Student: The target is a polymer-forming cytoskeletal protein from Methanomicrobia: MTDIYIDGDVALNHGSAGLGSSEEPGSIQINGDLELWNGARNIYGDVYVAGNFSLKDARIHGNVYVDGNLTLGWTPWIADDAHIYYTGNISKPDNYNAGILAKCIHQETVPEVEMPDQEIPSTKSADWYAARGYDPSGDLTSNMKVFADSYSSTSWRETATNVTIIASTGDITITGMGGTGVTGVFFAPNGKVTFSGQFLEGVVIARDGFFVTSGGTAVTFRNIEEYISDPDDYPF

The starting binder is a nanobody: QLQLVESGGGLVQAGGSMRLSCAASGSLANYDIGWHRQAPGKQRELVAAISRERTFYDDSVKGRFTISRDNTKNTVYLQMNSLKVEDTAVYYCARPRSYNTRLVYWGQGTQVTVSS

Predicted complex (target, then binder):
Amino acid sequence: MTDIYIDGDVALNHGSAGLGSSEEPGSIQINGDLELWNGARNIYGDVYVAGNFSLKDARIHGNVYVDGNLTLGWTPWIADDAHIYYTGNISKPDNYNAGILAKCIHQETVPEVEMPDQEIPSTKSADWYAARGYDPSGDLTSNMKVFADSYSSTSWRETATNVTIIASTGDITITGMGGTGVTGVFFAPNGKVTFSGQFLEGVVIARDGFFVTSGGTAVTFRNIEEYISDPDDYPF
Amino acid sequence: QLQLVESGGGLVQAGGSMRLSCAASGSLANYDIGWHRQAPGKQRELVAAISRERTFYDDSVKGRFTISRDNTKNTVYLQMNSLKVEDTAVYYCARPRSYNTRLVYWGQGTQVTVSS
Repeated sequence: MTDIYIDGDVALNHGSAGLGSSEEPGSIQINGDLELWNGARNIYGDVYVAGNFSLKDARIHGNVYVDGNLTLGWTPWIADDAHIYYTGNISKPDNYNAGILAKCIHQETVPEVEMPDQEIPSTKSADWYAARGYDPSGDLTSNMKVFADSYSSTSWRETATNVTIIASTGDITITGMGGTGVTGVFFAPNGKVTFSGQFLEGVVIARDGFFVTSGGTAVTFRNIEEYISDPDDYPF
Repeated sequence: QLQLVESGGGLVQAGGSMRLSCAASGSLANYDIGWHRQAPGKQRELVAAISRERTFYDDSVKGRFTISRDNTKNTVYLQMNSLKVEDTAVYYCARPRSYNTRLVYWGQGTQVTVSS
């Protein structure tokens, strides 16, 4: 079961970047707003949103629990056994579709977002990272471990698997990938993560949100133990 | 403001086909467009829609109707195959006014009558 935790807003604009694992769906916990407006994409697993949810082009495979307002466009797909529960107001065009609305259920309460510790973890000390082979910089490449104030890779790179990138004070920006992608751990406790490429797979923890700026991008969130087997080596 | 005009309705026998057109006074490239219908004694409801990247179909028309868009002609089409008497309605082309609004801009409607 693959659980995903995002402390901040998520906006997946344009393209087909998905969320969750079709093979091992778990929960997707978003402590902020979720925008799934433009772009065909699949959302696998149950979704918990602490803020507002906007839904137009996405395919929803599990239940969604919204502690806020629900905004709908005309083109969602919601699985036959899936429902969207919301506590706030619903906004949709007049004369909407009754079949879609039947899947959207107002409730006074929904299950709360369950963040680990309800806080974004702190980074380890600089000495901790140095002792474990983290570099202060580097071109994006497989198996890299980086601990820095921020990280930026904006030139085309080959697919980089099993990376661990920690931005202690700023942002992680990985753009220019085109038809290539990344897998690994992306931790920006005081910034945002921005991605543009064919795919991103792994763990994303970002205070200021996770943003996909390219079309056709697949996003798959995984548990950290798929990348780091010893919990004593978790970089947060 | 963008105006929408429907055409292509008429009388057709059950099992037949018909294509409706929704012509716009300007570009449709960034608009979501819906086909709605209002059968006698019923409320108008969305039966098919198209965005830049997605289509939607009500279960009652899935597999029989196809919505498509030609941005060079500023036109959205509804191809209706295997028509049933239950498909008899006035069909309206529409778009929402903006993101996060209930307001919808409607065309004038075109009658589709399916005879047994």

How does it sit?

Tutor: Numbering each chain sequentially, binder H36, L46, A49, P96 and V104 gather around target W74. The framework lies along target N95 and N97, CDR2 meets the patch around target D57, and binder D32 forms a salt bridge with target K56. Every structure and effect on binding here comes from computation, not experiment. Each design builds on the best so far, the baseline.

Student: Does R102T+V104Q make a better or a worse binder?

Tutor: A far worse one, by prediction. In CDR3, R102 makes a backbone hydrogen bond with target D94, and V104 rests on target W74. The new design has no reliable pose, so its contacts cannot show what goes amiss.

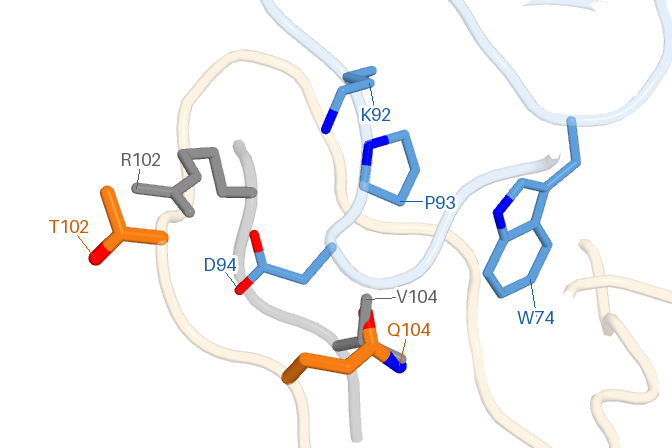
R102T+V104Q laid onto the earlier pose, with old side chains gray, new ones orange, and target W74, P93 and D94 blue. The close-ups each come from a single predicted structure, whose polar contacts are dashed; only those that persist from model to model count as bonds in the text.

Student: Would you call S51Q+F56W stronger or weaker?

Tutor: Much weaker, as modelled. Binder S51 hydrogen-bonds to target D57, while F56 lies against target T75, N97 and I100. Both replacements are larger and may crowd CDR2, but there is no dependable pose to confirm that.

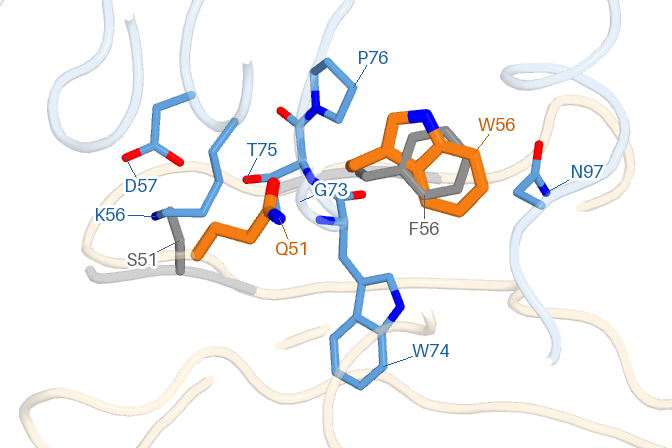
S51Q+F56W laid onto the earlier pose, with target D57, T75 and N97.

Student: Is R102M+V104N positive, negative or null for affinity?

Tutor: Strongly negative, the prediction says. The binder positions facing target D94 and W74 change together again, and again the nanobody cannot be placed with confidence. Neither swap can be blamed alone.

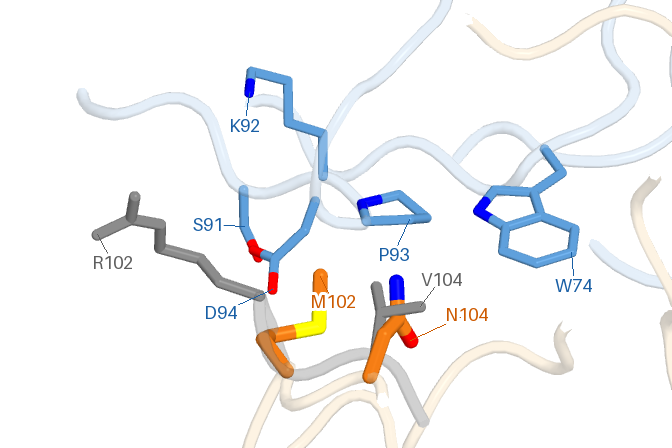
R102M+V104N beside target W74, P93 and D94.

Student: What does R54M+V104Q do to affinity?

Tutor: It raises predicted affinity, and both swaps enter the baseline. Binder R54 holds a positive charge near target R59, whereas neutral M54 lies along target A40, D57, A58 and R59. Relieving that repulsion may outweigh losing a hydrogen bond to D57's backbone. Binder Q104 leaves target W74 and only grazes D94, though this pair doesn't separate the contributions.

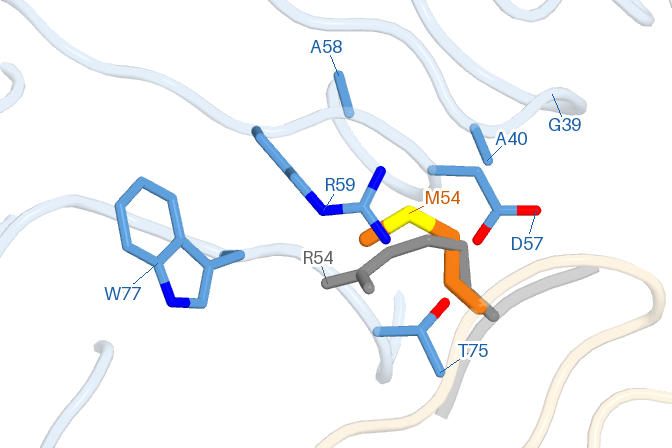
R54M beside target A40, D57, A58 and R59.

Student: Would Y99P bind any differently from the baseline?

Tutor: Yes, far more strongly in the model, so it is kept. Binder Y99 touches target W37, while proline has no lasting contact. Elsewhere, binder E45 gains packing on target N97 and a hydrogen bond to A98's backbone, and binder L46 pairs backbones with target Y96. Proline restricts backbone motion, so it may shape CDR3 in a way that lets the framework settle closer.

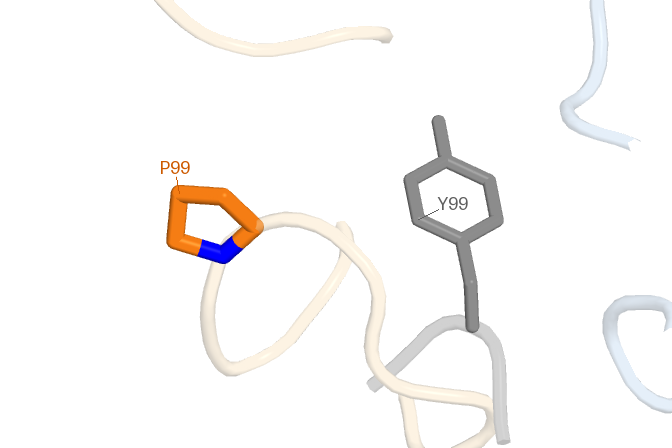
Y99P, with the old binder laid onto the new pose and no target residue near enough to draw.

Student: Is the binder better or worse with S51H+N100F?

Tutor: Predicted to be much worse. In this baseline, binder S51 and N100 hydrogen-bond to target D57 and W37 respectively. With rings at both positions, no trustworthy pose emerges. Limited room at 51 would fit the earlier glutamine result too, but neither swap there comes alone.

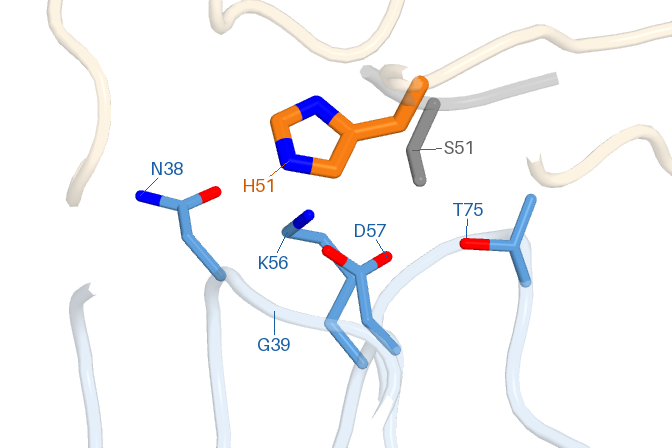
S51H beside target K56, D57 and T75.

Student: Stronger or weaker with F56M+Q104M?

Tutor: Neither; computed binding is comparable, and the baseline stays. Binder M56 covers target T75, N97 and I100 as phenylalanine does, suggesting a ring is dispensable. Binder Q104 by now touches target W74 and hydrogen-bonds to D94's backbone; methionine trades that bond for contact with target P93. Some framework contacts also drop away.

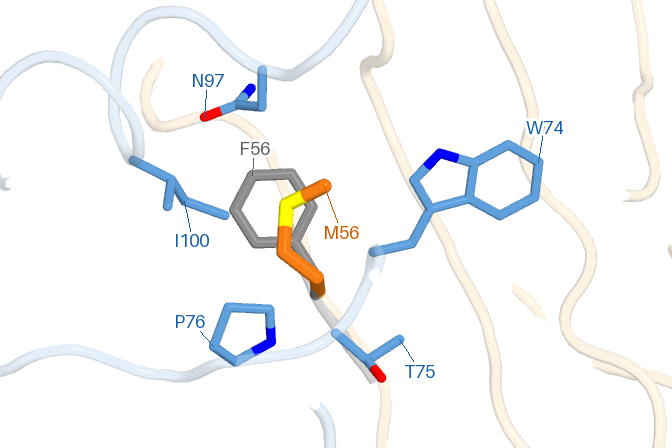
F56M beside target T75, N97 and I100.

Student: How would you rate I33V+N100D for affinity?

Tutor: Positive, by prediction, and both swaps carry forward. Binder residue 33 only brushes target W74 either way, and D100 gives up asparagine's hold on target W37. Binder L46's packing on target N97 and a salt bridge from binder R102 to target D94 also go. The contacts don't explain this gain.

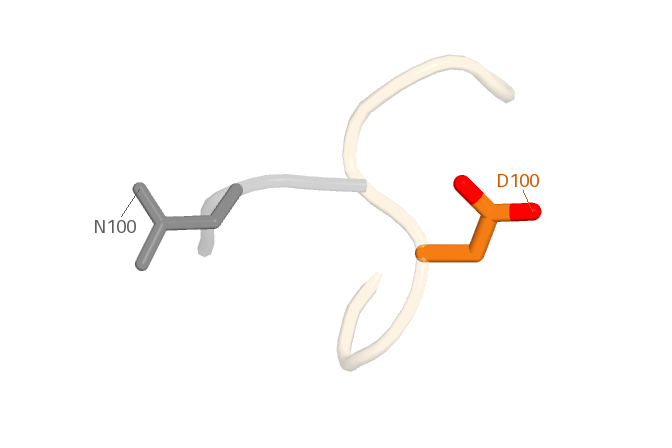
N100D, with the old binder laid onto the new pose and no target residue close enough to show.

Student: What happens to affinity with E53Y+Q104F?

Tutor: It is expected to fall. Binder Y53 reaches beyond target G39 to N38 and D57, and F104 lies on target W74 and P93. However, the hydrogen bonds from binder 102 and 104 to target D94 disappear, as do binder E45's contacts. The added aromatic packing may not repay those losses.

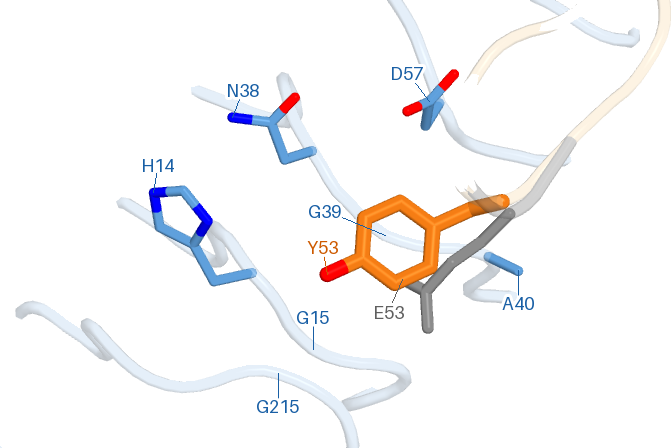
E53Y beside target N38, G39 and D57.

Student: Does M54H change how well it binds?

Tutor: Yes, modelled binding is far weaker, with no convincing pose. Flexible methionine follows target A40, D57, A58 and R59; a rigid, polar ring plausibly fits that surface poorly.

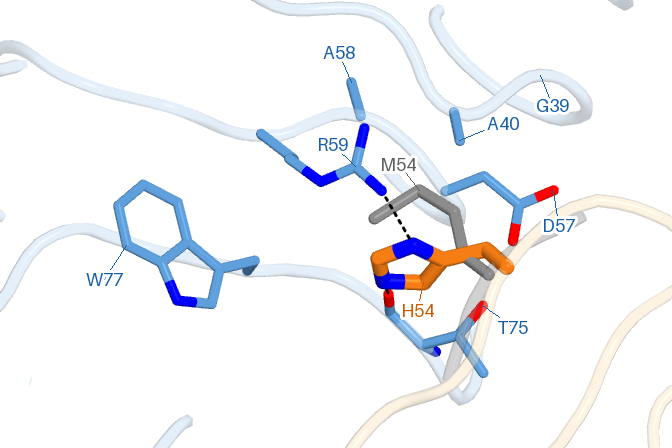
M54H beside target A40, D57 and R59.

Student: Could you assess E53L+P96F as better or worse?

Tutor: Far worse, as computed. Binder L53 adds contact with target A40, and F96 keeps target W74 while adding P93. Yet binder S51 leaves target T75, and R102 loses its backbone bond to target D94. Replacing proline might disturb CDR3, though the leucine could also be responsible.

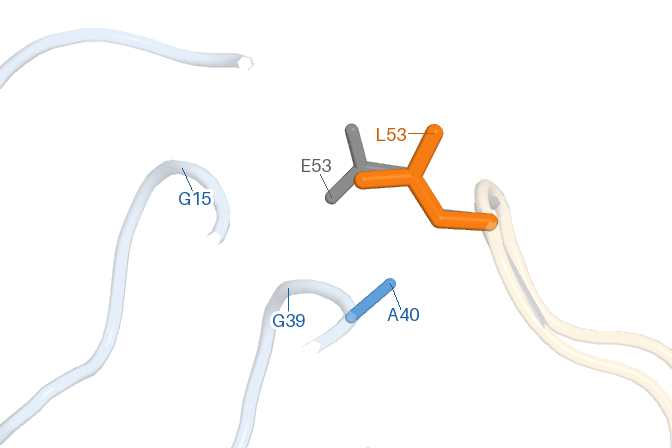
E53L beside target G15, G39 and A40.

Student: Would D32Q+Q104N give a stronger or weaker binder?

Tutor: A much weaker one, the model suggests. Binder Q32 gains a hydrogen bond to target W74's backbone but, being neutral, loses the salt bridge with target K56. Binder N104 keeps glutamine's contacts, while E45 lets go of target N97 and A98. The missing charge is a likely cause, though it is not isolated.

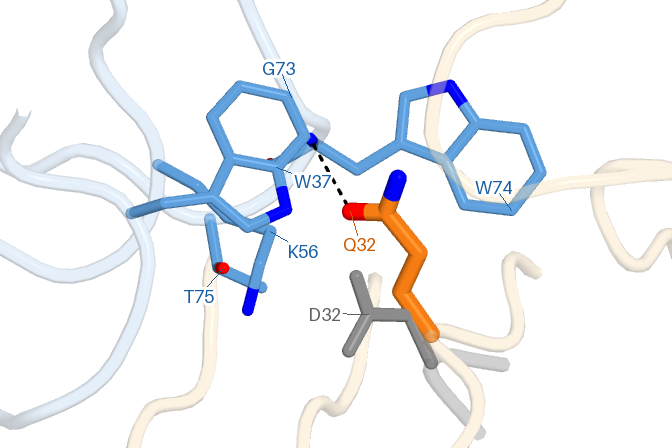
D32Q beside target K56 and W74.

Student: Rate M54R: positive, negative or null?

Tutor: Negative for predicted affinity. Arginine hydrogen-bonds to the backbones of target D57 and T75, but loses contact with A58 and brings positive charge back beside R59. This lone reversal shows that methionine is favored, probably because it packs there without repulsion.

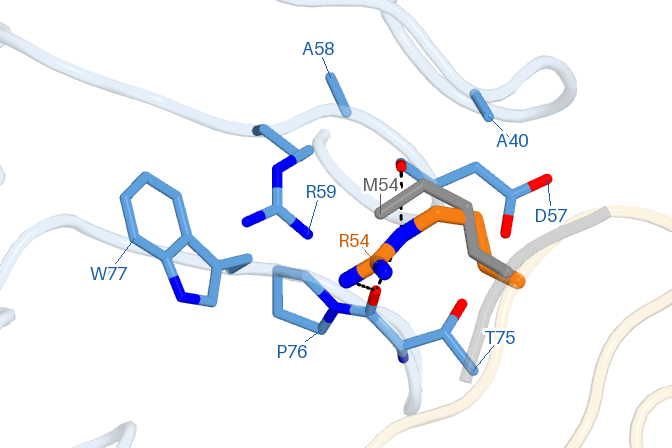
M54R beside target D57, R59 and T75.

Student: What does T55Y+D58L do to affinity?

Tutor: It lowers it sharply in the prediction. Binder residue 55 hardly meets target T75 in either form. Leucine cannot make binder D58's hydrogen bond to target N97, and several framework contacts with target N95 and N97 vanish. That suggests this polar edge matters, although the tyrosine may contribute.

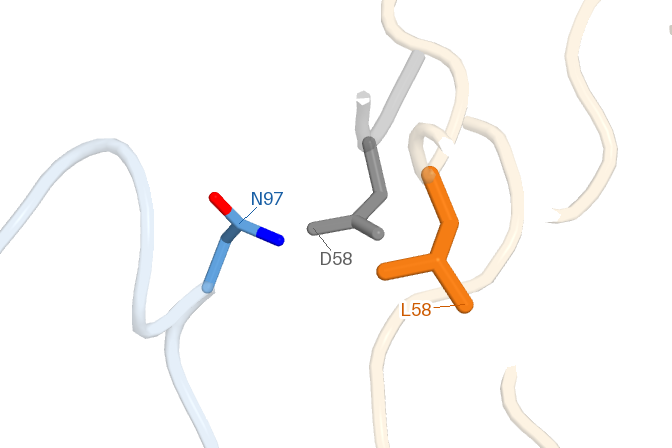
D58L beside target N97.

Student: Would R102Y bind any differently?

Tutor: No, essentially the same as modelled, so it is not kept. Tyrosine touches target W37, G73, W74 and P93 and hydrogen-bonds to W74's backbone, but the backbone bond to target D94 goes. The gains and the loss may cancel.

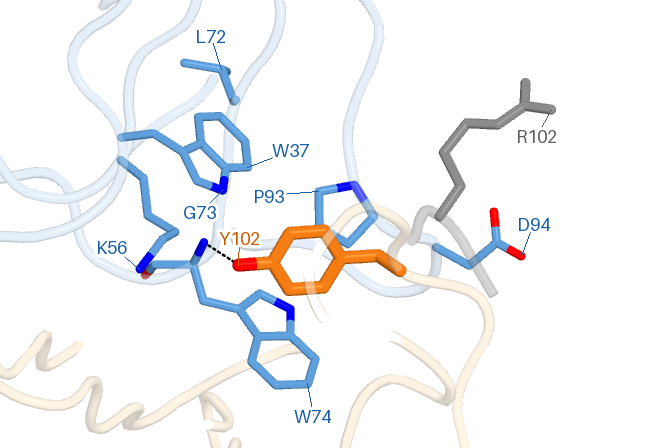
R102Y beside target W37, G73, W74 and P93.

Student: Better or worse with M54A+R102T?

Tutor: Worse, by prediction. Binder A54 reaches only target D57, leaving the rest of methionine's patch. Binder T102 touches target P93 but lacks the backbone bond to D94. Either loss could matter.

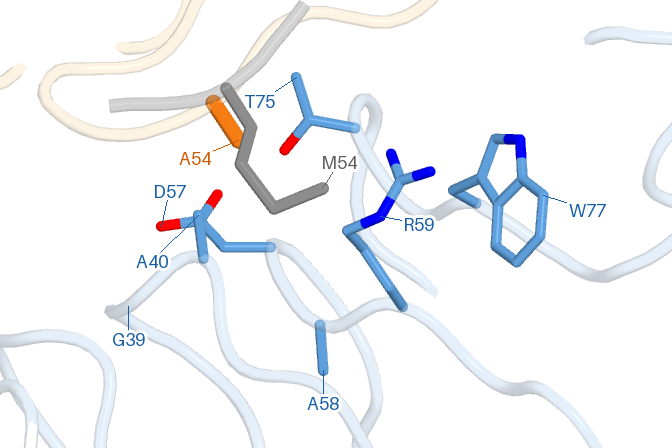
M54A beside target A40, D57, A58 and R59.

Student: Would you call A49Y stronger or weaker?

Tutor: Far weaker, as computed. Binder A49 sits directly against target W74, and with tyrosine there no credible pose is found. The space probably suits a methyl group and cannot take a large ring.

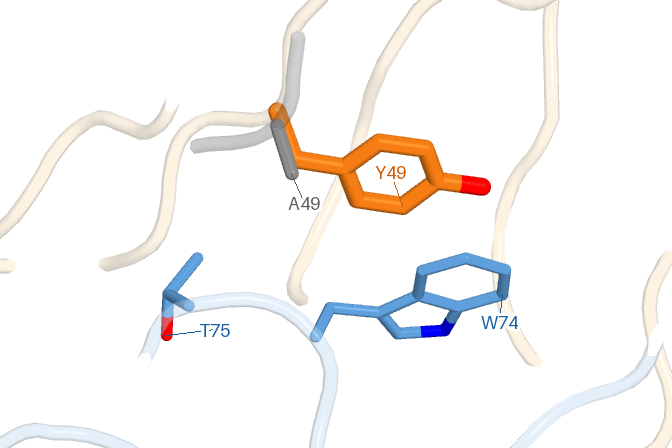
A49Y beside target W74 and T75.

Student: Which design comes out best overall?

Tutor: The one carrying I33V+R54M+Y99P+N100D+V104Q, which has a confidently modelled interface and is predicted to bind far better than the start: QLQLVESGGGLVQAGGSMRLSCAASGSLANYDVGWHRQAPGKQRELVAAISREMTFYDDSVKGRFTISRDNTKNTVYLQMNSLKVEDTAVYYCARPRSPDTRLQYWGQGTQVTVSS

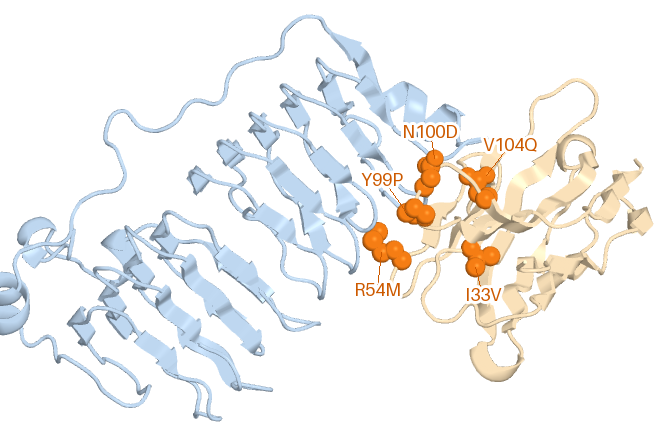
The final complex, with the target pale blue, the binder pale orange and side chains that differ from the start as orange spheres.

Student: So what does this target want from a binder?

Tutor: The predictions favor enclosing target W74 with binder H36, L46, P96, Q104 and a small residue at 49. Binder R44, E45 and L46 hold the target stretch from N95 to A98, largely through hydrogen bonds involving backbone. Beside target R59, binder 54 does best as long, flexible, neutral methionine. In CDR3, proline at 99 helps without steady contact, and I33V+N100D helps as a pair for unclear reasons.

Paired swaps suggest, less firmly, keeping binder D32's charge for target K56, small polar S51 for target D57, and binder D58's hydrogen bond to target N97. There is some latitude for methionine at binder 56 and 104 together, or tyrosine at 102. The predictions disfavor a bulky ring at 49, arginine or histidine at 54, and probably extra bulk at 51 or 96. They also caution against adding packing at the expense of established polar contacts.